A binder to this site on a bacterial DUF4258 domain-containing protein faces a chemically mixed surface. Its helices place aromatic and aliphatic side chains, which are poorly solvated by water, beside charged groups that are costly to bury without a partner, while glycine-containing loops expose polar backbone.

Target sequence: MPILSLKSARSKIREILQGGHSTVFPTVHCKERMIERNVQMDDLLHLLFWGTVEHGQELDDKAQNIFRVTGGDIEGEPLIVVVQIVIEDNRLNCISVF

Starting nanobody (VHH) sequence: QVQLVESGGGLVQAGGSLRLSCAASGLTFPIDASGWFRQAPGKEREFVAAIDSDGNTLYADSVKGRFTISRDNSKNTQYLQMNSLKPEDTAVYYCAAQVDDYGRPIRYIDYWGQGTQVTVSS

Here is the predicted structure of the unmutated complex.
Amino acid sequence: MPILSLKSARSKIREILQGGHSTVFPTVHCKERMIERNVQMDDLLHLLFWGTVEHGQELDDKAQNIFRVTGGDIEGEPLIVVVQIVIEDNRLNCISVF
Amino acid sequence: QVQLVESGGGLVQAGGSLRLSCAASGLTFPIDASGWFRQAPGKEREFVAAIDSDGNTLYADSVKGRFTISRDNSKNTQYLQMNSLKPEDTAVYYCAAQVDDYGRPIRYIDYWGQGTQVTVSS
């Protein structure tokens, strides 16, 4: 499994996002957080496209292609998603939002 | 000094077409991504379409298949071709751009245009 640099991760996220909602998979935990924050799927896609990609903060994140994408929702309110890029499945797993 | 200038808005009958342009000037960094948002009176801002420097696009479901975003990197200009227009597309359309500057703090969208009115009559 290739480990992505920040630049490659940004490009790969945008490539995958061209498939729209069908390529973005929030976990049960992420869905609960989205409800708490009033975050819709369109806000999440927006953040993934426009946001700044940073390395994940946990020790194993780099090996799992887990990144932090920081930016805002469609209205510009601050939003962060923790996302795993699953290259072989052409999908984005969203682990949590903040 | 960076300025985004929209053009191509106006009044059109339902079923018609318009082409919006957004020209960027005063850039010190290359545009990484650009796109369009819209806002109708009394409604929240809505994302419309975006394109990055590699040609990756993202469209709102409400415009997919009817709108096409493109860019001309030689002119620092992006375009939104709007076909099969509906009264629901009536809004002020805002151009947005994000520049490639790795040294900056967390930034969402760097620059916004002033907006151009699109009115679709029934």
């Amino acid at each position: 499994m290739p480990i992505l640099s920040l630049k490659s991760a940004r490009s790969k996220i945008r490539e995958i996002l061209q498939g729209g909602h069908s390529t973005v998979f929030p976990t049960v935990h992420c869905k609960e957080r989205m409800i708490e924050r009033n975050v819709q799927m369109d806000d999440l896609l927006h953040l993934l496209f426009w946001g700044t990609v940073e390395h994940g903060q946990e020790l194993d994140d780099k090996a799992q292609n887990i990144f932090r994408v920081t930016g805002g929702d469609i209205e510009g309110e601050p939003l962060i998603v923790v996302v795993q890029i699953v290259i072989e499945d052409n999908r984005l797993n969203c682990i949590s939002v903040f | 000094q960076v300025q985004l200038v929209e053009s191509g808005g106006g009044l059109v009958q339902a079923g018609g077409s318009l082409r919006l342009s957004c020209a960027a000037s005063g850039l010190t960094f290359p545009i990484d991504a650009s796109g369009w948002f819209r806002q109708a009176p009394g409604k929240e801002r809505e994302f419309v379409a975006a394109i990055d420097s590699d040609g990756n696009t993202l469209y709102a479901d409400s415009v997919k298949g009817r709108f096409t975003i493109s860019r001309d990197n030689s002119k620092n200009t992006q375009y939104l071709q709007m076909n099969s227009l509906k009264p629901e597309d009536t809004a002020v359309y805002y151009c947005a751009a994000q520049v490639d500057d790795y040294g900056r703090p967390i930034r969402y969208i760097d620059y916004w245009g002033q907006g151009t009115q699109v009115t679709v009559s029934s």

Each effect comes from comparing predicted complexes, so structures and outcomes alike are computed rather than measured. Numbering is sequential along each chain and follows no antibody scheme. Every substitution is made in the best binder so far, called the working design.

## Trial 1: L58->F

With L58->F in CDR2, the binder is predicted to underperform the starting design. Leucine rests against target L45 and F49. Phenylalanine keeps both and reaches target L17, while binder D61 gains a hydrogen bond to target H21. These added contacts do not explain the decline, and L58 is retained.

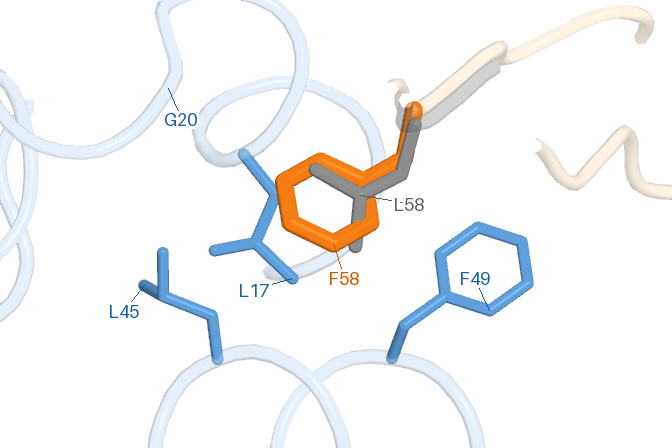
L58->F, with the old side chain in gray, the new one in orange, and target L17, G20, L45 and F49 in blue. These views use one predicted model apiece and draw its polar contacts as dashes; only those that persist from model to model count as bonds in the text.

## Trial 2: G35->E

Predicted affinity following G35->E in CDR1 turns out far lower. Both residues only graze target W50, but the binder shifts, losing the salt bridge from its D32 to target R14 and the contact of its F37 with target H46. New contacts elsewhere do not compensate. There is probably too little room for a long, charged side chain, and G35 stays.

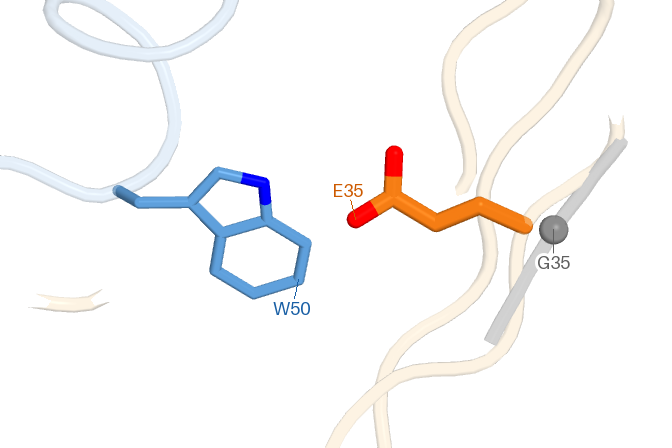
G35->E beside target W50, with the old binder laid onto the new pose.

## Trial 3: D32->R

Our calculations indicate that D32->R in CDR1 strongly disfavors complex formation. Aspartate forms salt bridges with target R10 and R14, whereas arginine lies against R10 and brings positive charge close to both. Exchanging attraction for repulsion likely outweighs the contacts gained with target H21 and T52. D32 is kept.

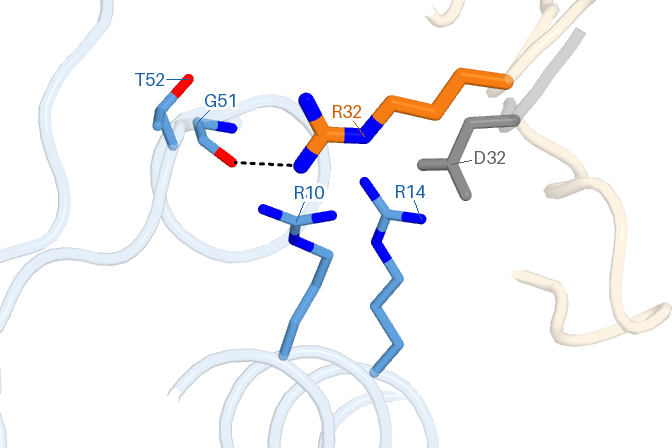
D32->R with target R10, R14, G51 and T52.

## Trial 4: G103->S

The modelled binding outcome for G103->S in CDR3, relative to the working design, is a gain. Neither residue makes a persistent contact with the target, and binder Y108 loses its contact with target G76, so the contacts offer no explanation. Serine may restrict the flexibility of the loop. S103 enters the working design.

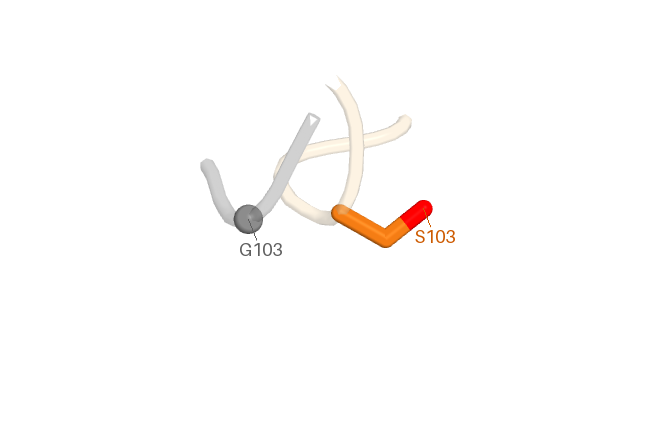
G103->S, with no target residue near enough to be drawn.

## Trial 5: A33->I

With A33->I in CDR1, the binder is predicted to outperform the working design. Alanine contacts target F49 and W50, and isoleucine extends to R14 as well. Binder D52 also gains contact with target F49, and binder I106 with target T52. A branched hydrocarbon plausibly covers the two aromatic rings better than a methyl group does. I33 is carried forward.

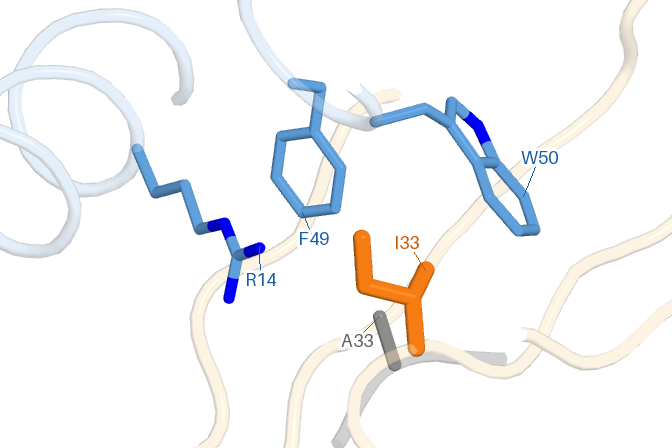
A33->I with target R14, F49 and W50.

## Trial 6: G35->N/G55->P

Computed affinity following G35->N/G55->P, in CDR1 and CDR2 respectively, is far lower. N35 hydrogen-bonds to target H46, where glycine merely brushed W50, and position 55 stays in marginal contact with target Q18. In the binder framework, F37 loses target W50, while R45 and F47 lose their interactions with target I74. Crowding at position 35 would agree with trial 2, but proline could also strain CDR2, and the effects cannot be separated. Neither substitution is kept.

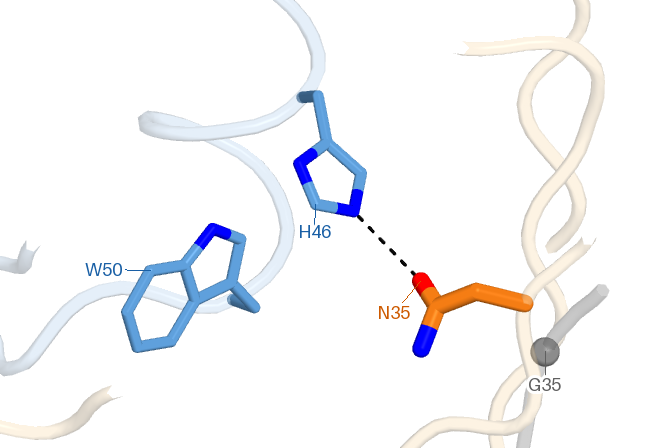
G35->N with target H46 and W50.

## Trial 7: I106->P

The calculations indicate that I106->P in CDR3 strongly disfavors binding. Isoleucine lies against target T52 and T70, whereas proline retains only T52. Neighboring binder residues are also disturbed: R107 loses a backbone hydrogen bond to target T52, and Y108 loses contact with target G71. The constrained backbone of proline may distort this stretch of the loop. I106 remains.

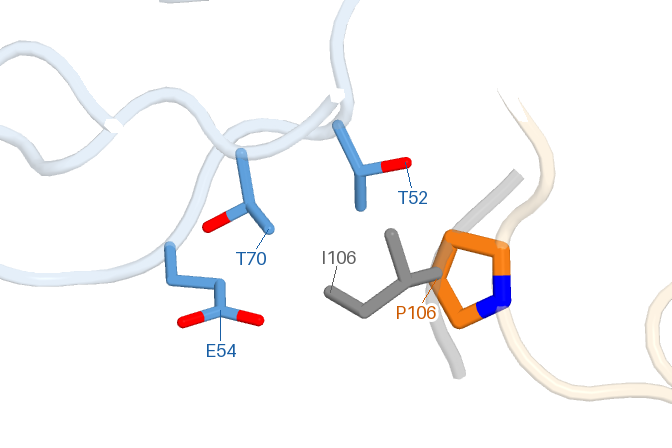
I106->P with target T52, E54 and T70.

## Trial 8: R107->G/I109->V

For R107->G/I109->V, both in CDR3, the predicted binding outcome is a gain over the working design. Binder R107 makes a backbone hydrogen bond to target T52 but holds a positive charge near target R10. Glycine removes that charge and bonds backbone to backbone with target G72. Binder Y108 gains a hydrogen bond to the backbone of target G71, although binder I106 loses target T70. Valine, like isoleucine, contacts target W50.

Reduced repulsion and a closer backbone fit are plausible causes, but neither substitution is tested alone. Both are carried forward.

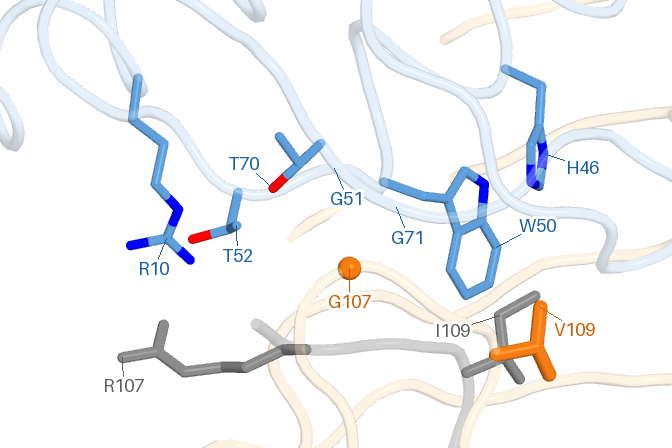
R107->G/I109->V with target R10, H46, W50, G51, T52, T70 and G71.

## Trial 9: I106->T

With I106->T, the binder is expected to perform about like the working design. Isoleucine now rests against target T52 alone, and the smaller, more polar threonine only skims target T52 and T70. Close hydrophobic contact therefore seems dispensable here, consistent with a backbone explanation for the proline result. The working design is unchanged.

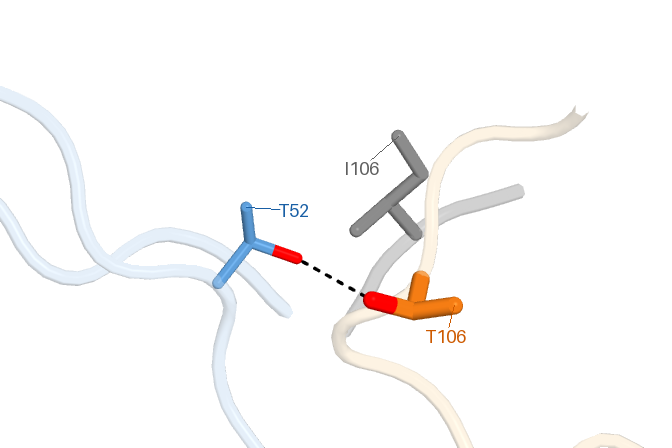
I106->T beside target T52.

## Trial 10: T57->I

Modelled affinity following T57->I in CDR2 is essentially unchanged. Both residues hydrogen-bond to target Q18 through their backbone, which may explain why the threonine hydroxyl can be spared. A new contact between binder F47 and target L45 brings no evident benefit. T57 is retained.

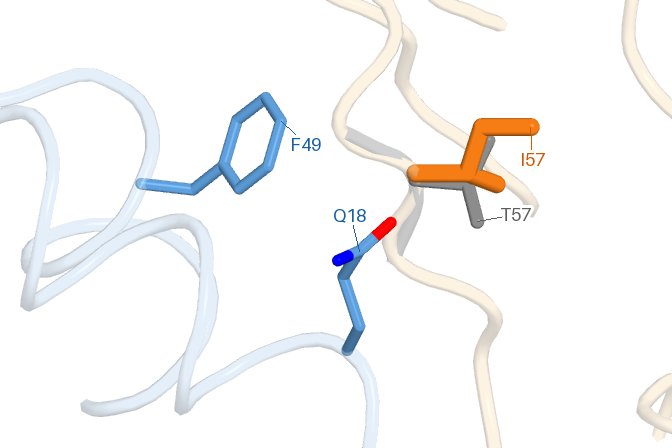
T57->I with target Q18 and F49.

## Trial 11: D52->Q

Our calculations indicate that D52->Q in CDR2 makes complex formation much less favorable. Aspartate contacts target R14 and F49 and forms a salt bridge with R14. Neutral glutamine still touches R14 but loses both the bridge and F49, and binder N56 also parts from target F49. The negative charge, and perhaps the shorter side chain, appears important. D52 stays.

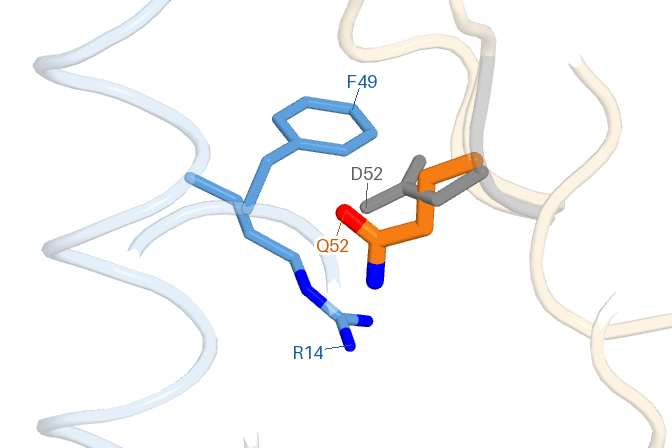
D52->Q with target R14 and F49.

## Trial 12: I33->V

Against the working design, the computed binding outcome for I33->V is a wash. Valine keeps target F49 and W50 but no longer reaches R14, while binder F47 gains target L45. This suggests that the advantage of isoleucine over alanine lies more in covering the aromatic pair than in touching the arginine. I33 is kept.

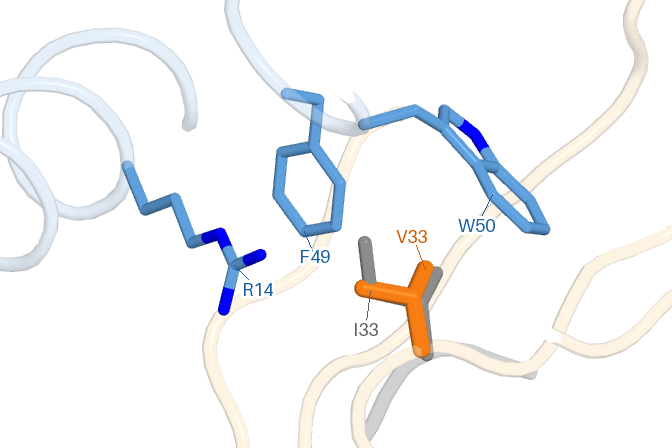
I33->V with target R14, F49 and W50.

## Trial 13: I33->W

With I33->W, the binder is predicted to fall far short of the working design. The variant cannot be placed reliably on the target, so its contacts are unknown. An indole ring is probably too large for the space that isoleucine occupies among target R14, F49 and W50. The substitution is discarded.

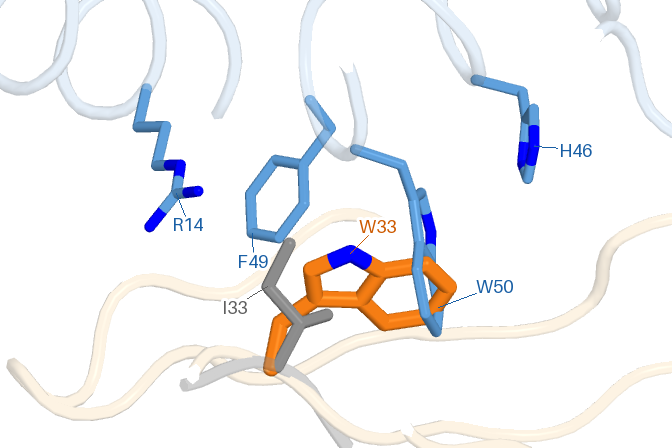
I33->W laid onto the earlier design's pose, with target R14, H46, F49 and W50.

## Trial 14: T57->L/V109->M

Predicted affinity following T57->L/V109->M turns out far lower. In the working design, T57 bonds through its backbone to target Q18 and V109 contacts target W50, but the variant has no dependable binding geometry for comparison. Since position 57 tolerates isoleucine, the longer methionine beside target W50 is a reasonable suspect, although neither substitution is isolated. Both are dropped.

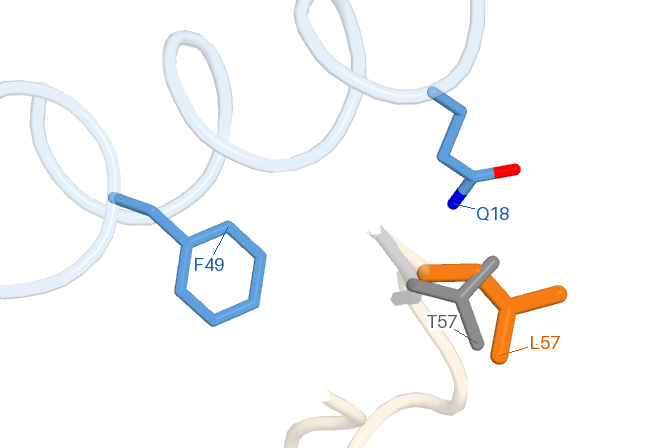
T57->L with target Q18 and F49.

## Trial 15: Y108->F

By our calculations, Y108->F in CDR3 is roughly neutral toward complex formation. Removing the hydroxyl eliminates a hydrogen bond to the backbone of target G71, but the ring still lies against target G71 and G72 and adds P78. Either the bond contributes little or the new contact offsets its loss. Y108 remains.

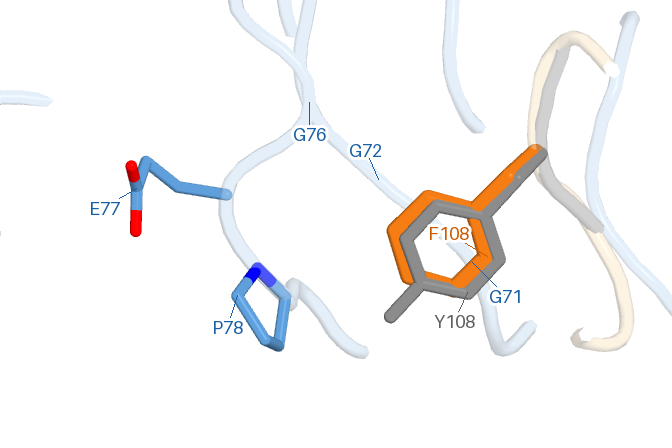
Y108->F with target G71, G72, G76, E77 and P78.

## Trial 16: A96->V

The predicted binding outcome for A96->V, at the base of CDR3, is a large loss. Valine presses against target W50, which alanine scarcely reaches. However, binder F37 loses target W50 and I74, binder N56 loses its hydrogen bond to target Q18, and binder D61 approaches the like-charged target D42. The extra bulk seems to disrupt more valuable interactions than it creates. A96 is retained.

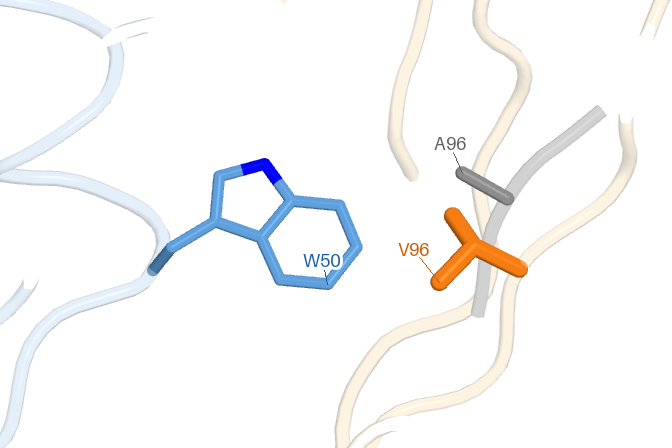
A96->V beside target W50.

## Final design and target preferences

The best design carries A33->I/G103->S/R107->G/I109->V. It is predicted to bind far better than the starting nanobody, and its interface is modelled with confidence.

Final sequence: QVQLVESGGGLVQAGGSLRLSCAASGLTFPIDISGWFRQAPGKEREFVAAIDSDGNTLYADSVKGRFTISRDNSKNTQYLQMNSLKPEDTAVYYCAAQVDDYSRPIGYVDYWGQGTQVTVSS

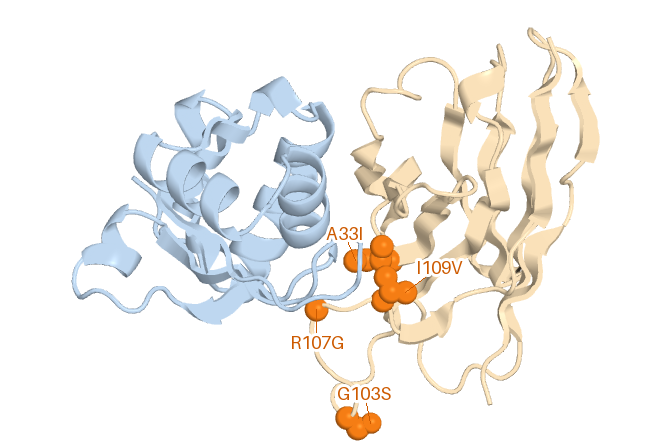
The whole final complex, with the target in pale blue, the binder in pale orange, and side chains that differ from the start as orange spheres.

The predictions favor a closely fitted hydrophobic surface over target F49 and W50, supplied by binder I33, F37, A50, L58 and V109. Position 33 suits a branched aliphatic residue, either isoleucine or valine, and position 58 prefers leucine to phenylalanine. Beside this patch, acidic side chains are favored at binder positions 32 and 52, where D32 pairs with target R10 and R14, and D52 with R14. Binder N56 and Q98 add hydrogen bonds to target Q18 and the W50 backbone, respectively, though neither is varied.

In CDR3, the predictions favor serine at 103, and glycine at 107 together with valine at 109. There is some latitude elsewhere, with threonine tolerated at binder position 106, phenylalanine at 108 and isoleucine at 57.

The predictions argue against positive charge facing the target arginines, loss of the carboxylate at binder position 52, and proline at 106. They also disfavor excess bulk around target W50, whether from tryptophan at binder position 33 or from enlarging G35 or A96, even when the larger residue gains a contact of its own.